Researcher: The target is a TIGR03792 family protein from Rhodobacterales: MVIEHLTVRVPLSLQAAYLANDAAIWTATLAAQPGFISKETWRDAATPEMLHLIIRWASRDQWKAVPRATLEATESAFAAALGQSIPIQSCTDLDVLTPVA

The starting antibody Fv, numbered sequentially along each chain, is: VH: QVQLQQSGAELVKPGASVKLSCKASGYTFTDYGINWVRQRPEQGLEWIGWIFINDGKTQYNEKFKGKATLTTDTSSSTAYMQLSRLTSEDSAVYFCARGSGADDRIYWGQGTLVTVSA VL: DIVMTQSPATLSVTPGDRVSLSCRASQSIIFFLHWYQQKSHESPRLLIKYTKTLVSGIPSRFSGSGSGSDFTLSINSVEPEDVGVYYCQNQFLLPWTFGAGTKLELK

Computed backbone of the complex, before any changes:
Amino acid sequence: MVIEHLTVRVPLSLQAAYLANDAAIWTATLAAQPGFISKETWRDAATPEMLHLIIRWASRDQWKAVPRATLEATESAFAAALGQSIPIQSCTDLDVLTPVA
Amino acid sequence: QVQLQQSGAELVKPGASVKLSCKASGYTFTDYGINWVRQRPEQGLEWIGWIFINDGKTQYNEKFKGKATLTTDTSSSTAYMQLSRLTSEDSAVYFCARGSGADDRIYWGQGTLVTVSA
Amino acid sequence: DIVMTQSPATLSVTPGDRVSLSCRASQSIIFFLHWYQQKSHESPRLLIKYTKTLVSGIPSRFSGSGSGSDFTLSINSVEPEDVGVYYCQNQFLLPWTFGAGTKLELK
């Protein structure tokens, strides 16, 4: 299991619209892809305009197999629905380590 | 009450340019994008492009690149579309529409008729 | 470009009829399909977004279904005020494209 960890800066006044459109467009699109497990959004306690998107994938191969055309189309639909561009500040690729019983 | 008031009908000659306006009221203009759509007789609806008011970013239907140019004037809450090198194929009604943003409604202007005639 | 194919081109109905309007995309648009109504001499009006989400203020007799490349708009009891042209739109893959429309008219 691997984590796609994204950060974005979203003004507080825009966060409700951001979360609603992210769920309806991005999360809905990714949930249809093989290997998608879950997505959570965390607000940074020290910097409340910073949102952390935590996406769990069954494997890195499945995450990286999402078609580029799907990603580009989804981002275009999301930006248009939001009426603004909110760039990703960082993307971190993480392995989930499981303790040995 | 959200309103998009479009400029009046245009009668122009082939090869000319025209600049259509779409004046917004009843909402915060910078919070929403503006889309432009063409409707030709018997040919239905065609999406031309959108523009974000907050940063001026645009996306065009490739078919209209070089034909349409989208701009805004935030001080007057007005979106513009310039159409260049007009031909008879450009005769149509042109709509502006506010995107949904955080609102689940889309508001349309009344349309502007452009007639290209020799 | 995604071609959106609507059928039938014209549908003649009697008030009270249950009707279904078809829309097909030339490739998958997942669920990013919107339905618009345009009455004579008016601007289009959004009825349904994302395949099946009814827009606030639209009568509950309208519903949407489908996924992938095949979509349906249903009106469970047509009223005289429903006369007009209905368009589907791909709003997923650029350029966003509309179907040619289905004209709904009274017999």

Modeller: All structures and effects on binding here are a model's predictions, presumably reasonable guesses but not measurements.

Researcher: Does leucine in place of heavy-chain Phe52 improve on the starting design?

Modeller: Yes, predicted binding improves. In CDR-H2, phenylalanine lies against target Ala79, Ala80, Gly83 and Gln84, where a helix runs into a loop. Leucine trades Ala80 for Ser85. Heavy-chain Gln59 and Ser100 gain hydrogen bonds to target Ser76 and Gly83 respectively, though heavy-chain Asn54 loses its bond to target Gln84. The smaller side chain may let the loops settle better. This mutant becomes the incumbent, the best design so far.

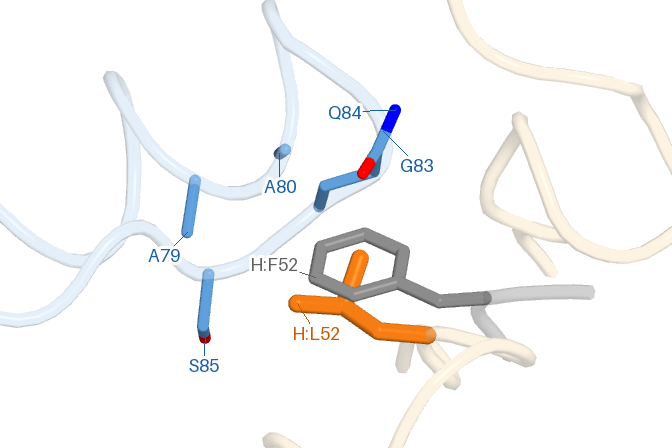
Leucine (new, orange) in place of heavy-chain Phe52 (old, gray), with target Ala79, Ala80, Gly83, Gln84 and Ser85 in blue. Dashes in these pictures mark polar contacts in a single prediction; some don't hold up in repeat predictions, and the text doesn't count them.

Researcher: How do proline in place of heavy-chain Leu52 and phenylalanine in place of light-chain Tyr50 affect the favourability of binding?

Modeller: It drops sharply in the prediction, with no reliable placement on the target. Proline shortens the side chain and constrains the backbone, while phenylalanine removes a hydroxyl from the ring touching target Ile25. Either could be responsible.

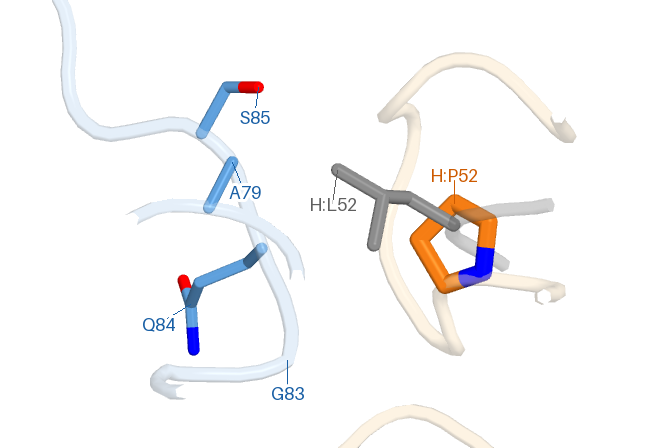
Proline in place of heavy-chain Leu52, with target Ala79, Gly83, Gln84 and Ser85.

Researcher: Up, down or flat for valine in place of heavy-chain Leu52?

Modeller: Far down, as modelled, and the docking is uncertain. Valine is hydrophobic too, but it is shorter and branches next to the backbone, so it probably cannot reproduce leucine's fit along target Gly83 to Ser85.

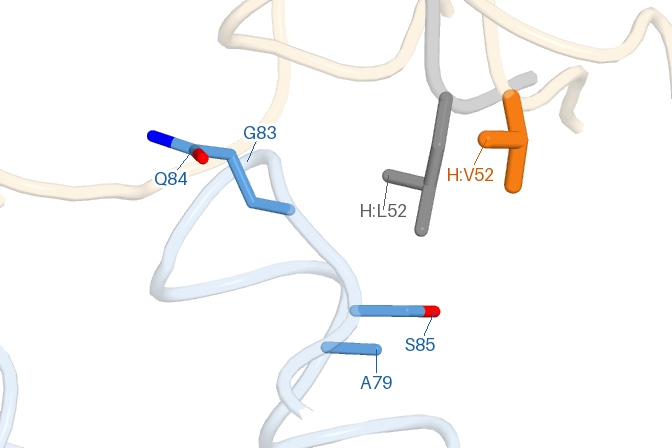
Valine in place of heavy-chain Leu52, laid onto the incumbent's pose, with target Ala79, Gly83, Gln84 and Ser85.

Researcher: Is there an affinity gain from threonine in place of heavy-chain Ser100 with tyrosine in place of light-chain Leu93?

Modeller: Yes, predicted affinity improves. Threonine keeps serine's hydrogen bonds from CDR-H3 to the backbone of target Ala81 and Gly83. In CDR-L3, tyrosine rests against target Ala69 and Ala73, which leucine only grazed, and light-chain Phe92 regains an earlier contact with Ala73. A broad ring plausibly suits those small alanines, but neither change is isolated. Both enter the incumbent.

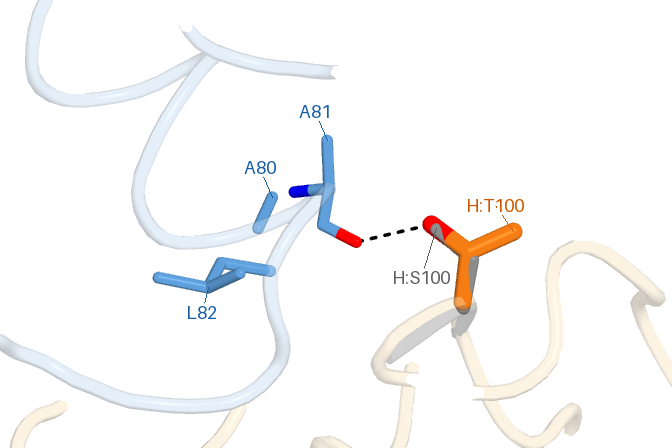
Threonine in place of heavy-chain Ser100, with target Ala80, Ala81 and Leu82.

Researcher: Does the mutant with arginine in place of both heavy-chain Gly33 and light-chain Tyr93 beat the incumbent?

Modeller: No, predicted binding declines steeply, and no dependable arrangement emerges. The glycine sits just off target Gly83, perhaps with little room for a side chain, and the tyrosine covers alanines that offer a charge no partner. Either change might do the damage.

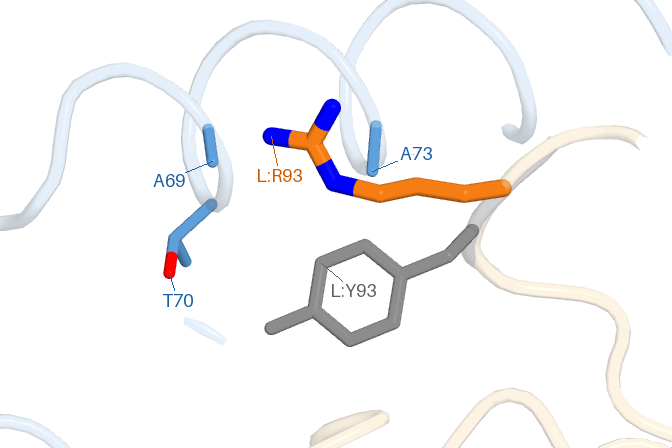
Arginine in place of light-chain Tyr93, with target Ala69, Thr70 and Ala73.

Researcher: What does phenylalanine in place of light-chain Gln91 do to the favourability of binding?

Modeller: It is essentially unaffected in the prediction. The ring makes fuller contact with target Ala77, which glutamine only brushes, but that evidently is not enough. The incumbent keeps glutamine.

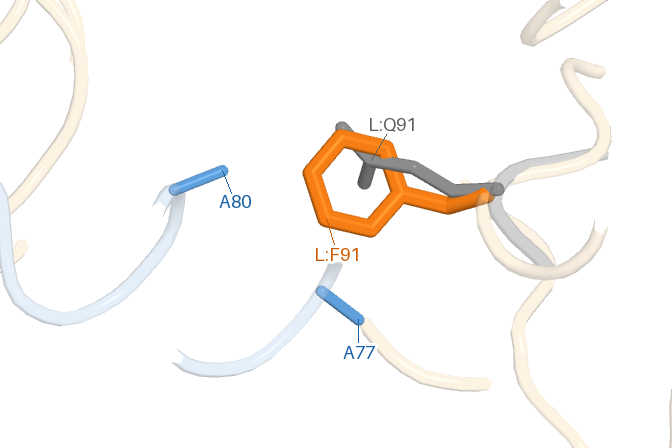
Phenylalanine in place of light-chain Gln91, with target Ala77 and Ala80.

Researcher: Up, down or flat for aspartate in place of heavy-chain Asn54, isoleucine in place of heavy-chain Thr100 and valine in place of light-chain Ile29?

Modeller: Far down in the model, which cannot place the antibody with confidence. Aspartate brings a charge beside target Gln84, and isoleucine lacks the hydroxyl that presumably bonds to target Ala81. Light-chain Ile29 has no lasting target contact but could support its loop. The effects cannot be separated.

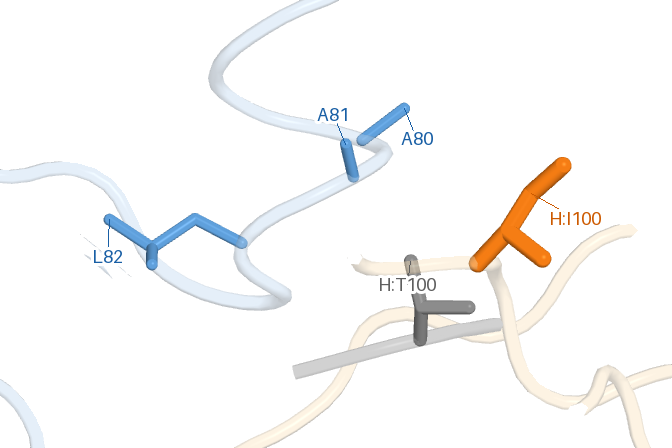
Isoleucine in place of heavy-chain Thr100, laid onto the incumbent's pose, with target Ala80, Ala81 and Leu82.

Researcher: Do glutamate in place of heavy-chain Gly33 and asparagine in place of heavy-chain Asp55 raise affinity?

Modeller: No, they greatly reduce predicted affinity and leave the binding mode unresolved. The aspartate hydrogen-bonds to target Ser85, and asparagine may do that less well. This mutant also puts a long, charged side chain near target Gly83 again, so crowding is a suspect, though unproven.

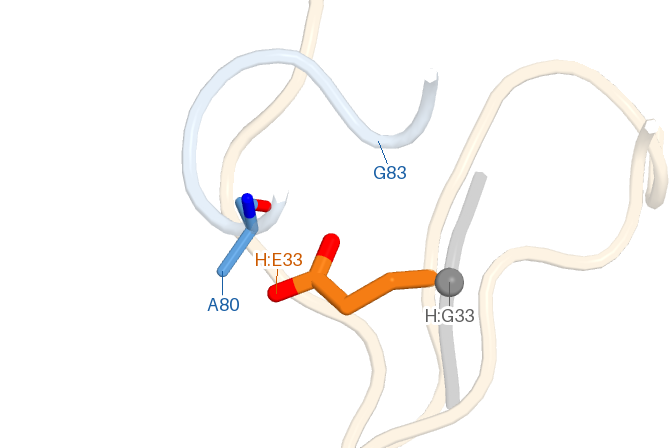
Glutamate in place of heavy-chain Gly33, with target Ala80 and Gly83.

Researcher: Against the incumbent, does arginine in place of heavy-chain Tyr32 improve binding?

Modeller: No, predicted binding declines. Tyrosine in CDR-H1 only skims target Gly83, and arginine skims that and Leu82. However, heavy-chain Thr100 and Gly101 lose their hydrogen bonds to target Ala81, while heavy-chain Ala102 engages target Ala20 and Asn21. I infer that the change displaces CDR-H3.

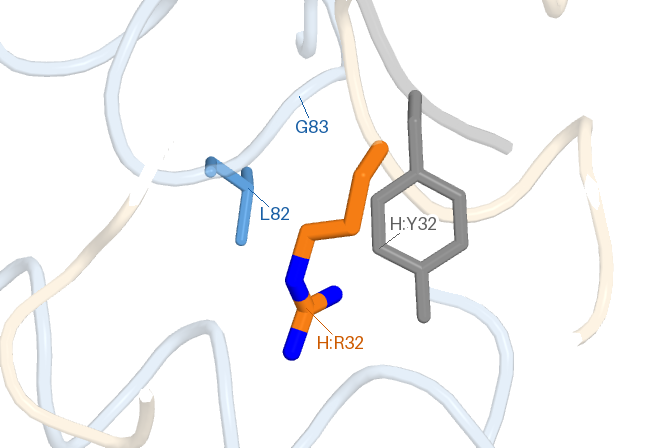
Arginine in place of heavy-chain Tyr32, with target Leu82 and Gly83.

Researcher: How does favourability respond to threonine in place of heavy-chain Tyr32 and tryptophan in place of light-chain Phe32?

Modeller: The computed favourability falls a long way, without a trustworthy pose. The phenylalanine touches both target Ile25 and Ala77, on different helices, and tryptophan may be too big there. Losing the heavy-chain ring could matter as well.

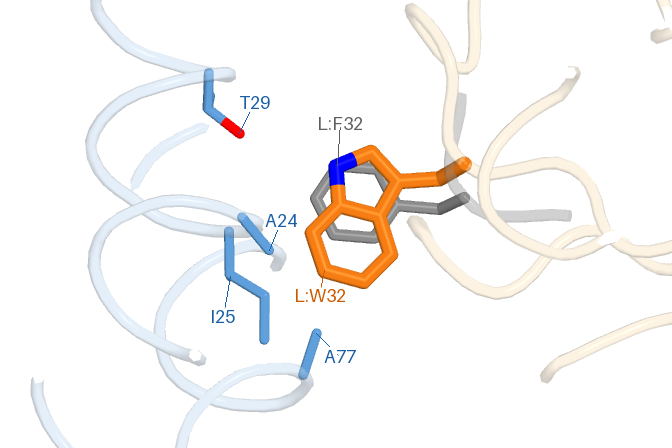
Tryptophan in place of light-chain Phe32, with target Ala24, Ile25, Thr29 and Ala77.

Researcher: Up, down or flat for three heavy-chain changes: aspartate in place of Asn54, asparagine in place of Asp55 and tryptophan in place of Thr100?

Modeller: Far down, by prediction. Heavy-chain Asp54 still touches target Gln84 and bonds to the backbone of Ser85, while heavy-chain Asn55 loses aspartate's bond to that serine. Tryptophan leans on target Ala81 and bonds to Asn21, but gives up threonine's bonds to Ala81 and Gly83. The new contacts apparently do not compensate, though no single change can be blamed.

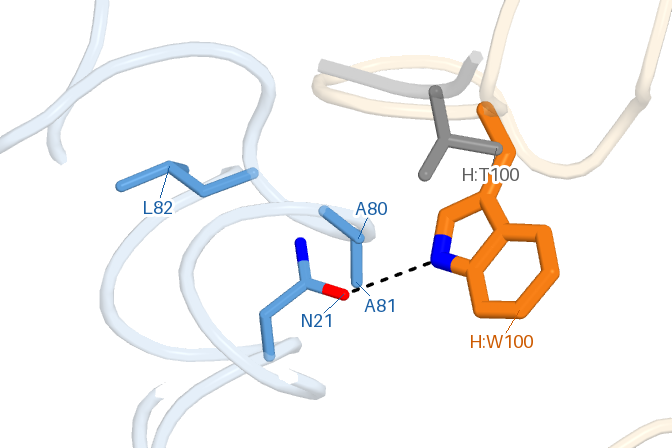
Tryptophan in place of heavy-chain Thr100, with target Asn21, Ala80, Ala81 and Leu82.

Researcher: Is affinity gained with glycine in place of heavy-chain Ala102, isoleucine in place of light-chain Phe31 and phenylalanine in place of light-chain Gln91?

Modeller: Yes, predicted affinity improves. Glycine, like alanine, hardly meets the target, and isoleucine loosens the contact with target Ala28. But light-chain Phe91 now covers target Ala77 and Ala81, light-chain Ile30 meets target Thr29, and heavy-chain Gly101 bonds to target Asn21, although heavy-chain Thr100 loses its Ala81 bond. Phe91 alone made little difference, so trimming the other side chains may let it seat more closely. All three changes join the incumbent.

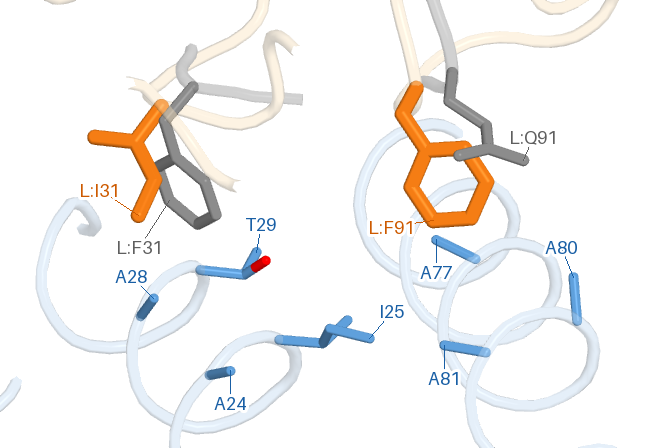
Isoleucine in place of light-chain Phe31 and phenylalanine in place of light-chain Gln91, with target Ala24, Ile25, Ala28, Thr29, Ala77, Ala80 and Ala81.

Researcher: Do phenylalanine in place of heavy-chain Leu52 and glutamate in place of light-chain Phe91 improve on that incumbent?

Modeller: No, predicted binding declines heavily. Glutamate gives up the ring's cover of target Ala77 and Ala81 and brings a charge to a nonpolar patch. Phenylalanine trades target Ser85 back for Ala80, and the bond from heavy-chain Gln59 to target Ser76 disappears. Both may contribute, since leucine was already preferred in the first mutant.

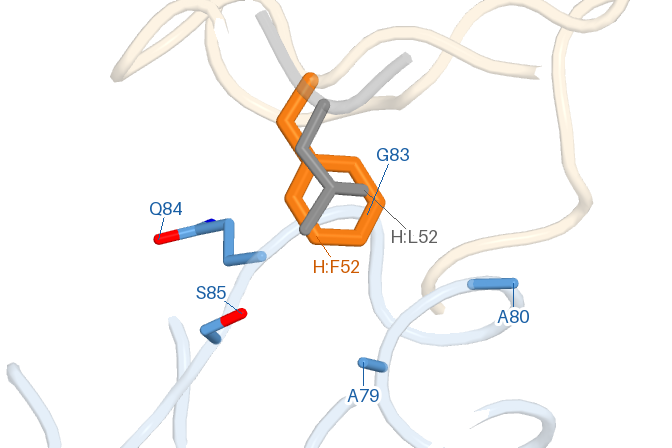
Phenylalanine in place of heavy-chain Leu52, with target Ala79, Ala80, Gly83, Gln84 and Ser85.

Researcher: How is favourability affected by histidine in place of heavy-chain Tyr32?

Modeller: It stays about level in the prediction. Both rings make only glancing contact with target Gly83, and histidine may preserve the local shape better than arginine does. The incumbent retains tyrosine.

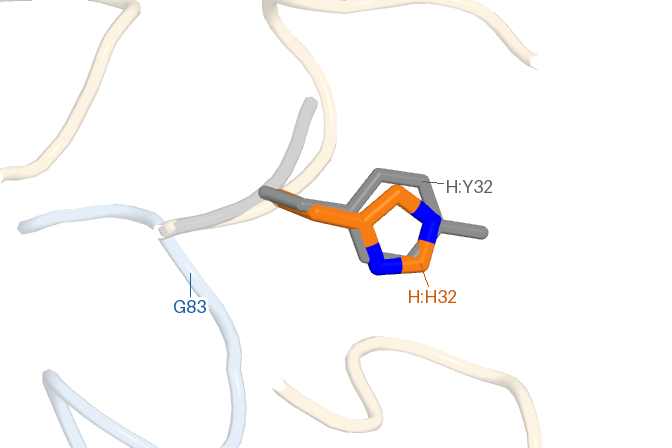
Histidine in place of heavy-chain Tyr32, with target Gly83.

Researcher: Up, down or flat for glutamine in place of heavy-chain Tyr32, tyrosine in place of light-chain Phe32 and threonine in place of light-chain Phe92?

Modeller: Far down, as computed, with no convincing docked structure. Glutamine removes the ring near target Gly83, tyrosine adds a hydroxyl near target Ile25, and threonine is probably too small to span target Thr70, Ala73 and Thr74. Their shares are unknown.

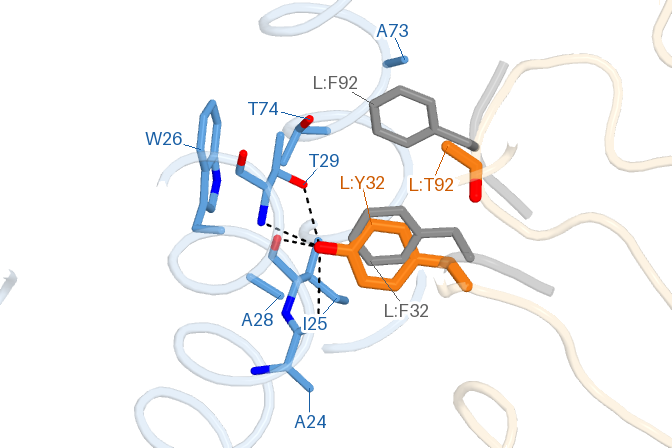
Tyrosine in place of light-chain Phe32 and threonine in place of light-chain Phe92, with target Ala24, Ile25, Trp26, Ala28, Thr29, Ala73 and Thr74.

Researcher: Does affinity rise with isoleucine in place of heavy-chain Leu52, glutamate in place of heavy-chain Asp55 and phenylalanine in place of light-chain Leu94?

Modeller: No, predicted affinity is much reduced. Isoleucine loses leucine's contact with target Ser85. Glutamate stays marginal at Ser85, as aspartate now is, and phenylalanine keeps the contact with target Ser76. Elsewhere, heavy-chain Gln59 and light-chain Trp96 let go of that serine. Isoleucine branches early like valine, which makes it a suspect, but it is not isolated.

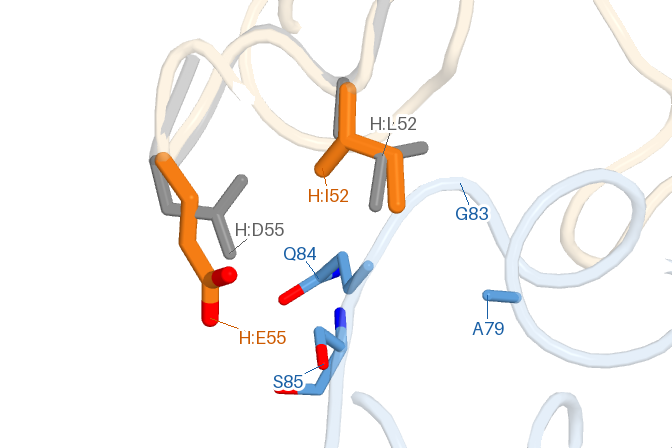
Isoleucine in place of heavy-chain Leu52 and glutamate in place of heavy-chain Asp55, with target Ala79, Gly83, Gln84 and Ser85.

Researcher: Is binding better than the incumbent's with glutamine in place of light-chain Tyr50 and tyrosine in place of light-chain Phe92?

Modeller: No, it is predicted to be far weaker. Glutamine bonds to the backbone of target Ala24 but loses Ile25. Tyrosine bonds to target Thr74 but loses Thr70. Light-chain Phe91 also comes away from target Ala77 and Ala81. The added hydrogen bonds seem a poor exchange for that nonpolar contact.

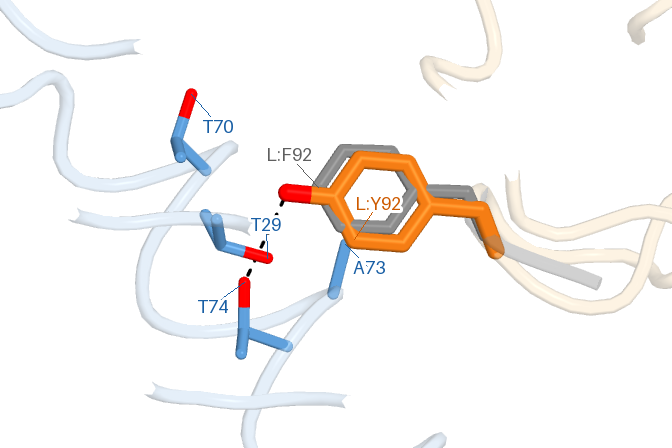
Tyrosine in place of light-chain Phe92, with target Thr29, Thr70, Ala73 and Thr74.

Researcher: What happens to favourability with phenylalanine in place of heavy-chain Tyr32, alanine in place of heavy-chain Gln59 and glutamate in place of light-chain Tyr50?

Modeller: It goes down sharply in the model. Phenylalanine grazes target Gly83 just as tyrosine does. Alanine cannot make glutamine's hydrogen bond to target Ser76, and glutamate scarcely reaches target Ala24 and Ile25, which the ring covered. Those two changes are the likelier causes, though neither is tested alone.

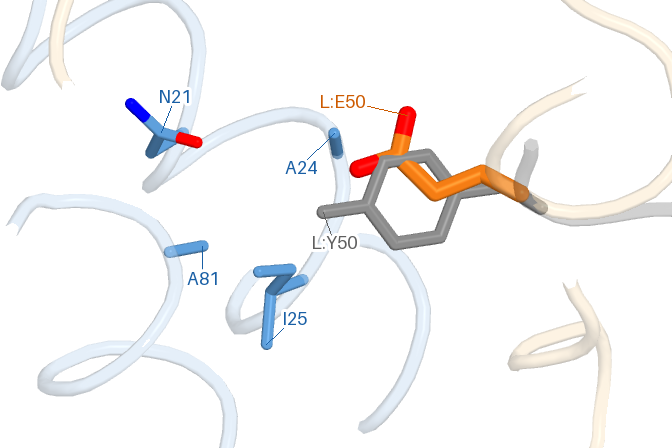
Glutamate in place of light-chain Tyr50, with target Asn21, Ala24, Ile25 and Ala81.

Researcher: Which design is best overall?

Modeller: The one carrying heavy-chain Leu52, Thr100 and Gly102 with light-chain Ile31, Phe91 and Tyr93. It is predicted to bind far better than the start, with a confidently modelled interface.

Its sequence is: VH: QVQLQQSGAELVKPGASVKLSCKASGYTFTDYGINWVRQRPEQGLEWIGWILINDGKTQYNEKFKGKATLTTDTSSSTAYMQLSRLTSEDSAVYFCARGTGGDDRIYWGQGTLVTVSA VL: DIVMTQSPATLSVTPGDRVSLSCRASQSIIIFLHWYQQKSHESPRLLIKYTKTLVSGIPSRFSGSGSGSDFTLSINSVEPEDVGVYYCQNFFYLPWTFGAGTKLELK

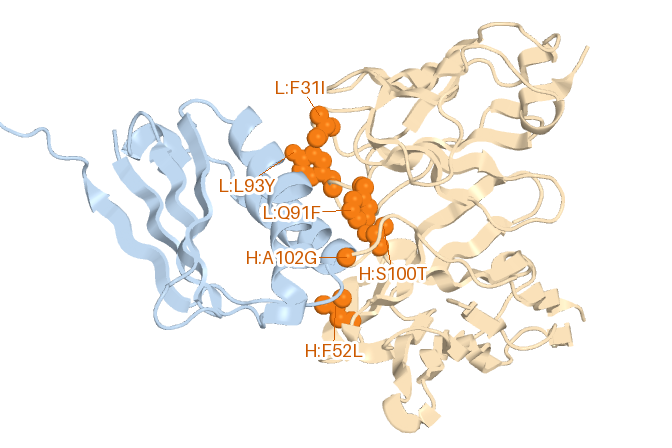
The whole final complex, with the target pale blue, the binder pale orange and side chains that differ from the start as orange spheres.

Researcher: What does this target want from a binder?

Modeller: The predictions favour nonpolar, mostly aromatic cover over its alanine-rich helices. Light-chain Phe91, Phe92, Tyr93, Leu94 and Trp96, with heavy-chain Trp50, line the target from Thr70 to Ala81. Light-chain Ile30, Phe32 and Tyr50 cover target Ala24, Ile25 and Thr29. Where the helix meets the loop at target Gly83, heavy-chain position 52 does best with leucine, ahead of phenylalanine and well ahead of valine.

The favoured design also has hydrogen bonds from heavy-chain Gln59 to target Ser76, heavy-chain Lys57 to target Ser85, and the backbone of heavy-chain Gly101 to target Asn21 and Ala81. The predictions favour keeping a small hydroxyl side chain at heavy-chain 100, glycine at heavy-chain 33, and tyrosine or histidine at heavy-chain 32. They argue against charges on the nonpolar patches, extra bulk in CDR-H3, and trading ring contacts for hydrogen bonds, although those cautions rest largely on mutants with several changes.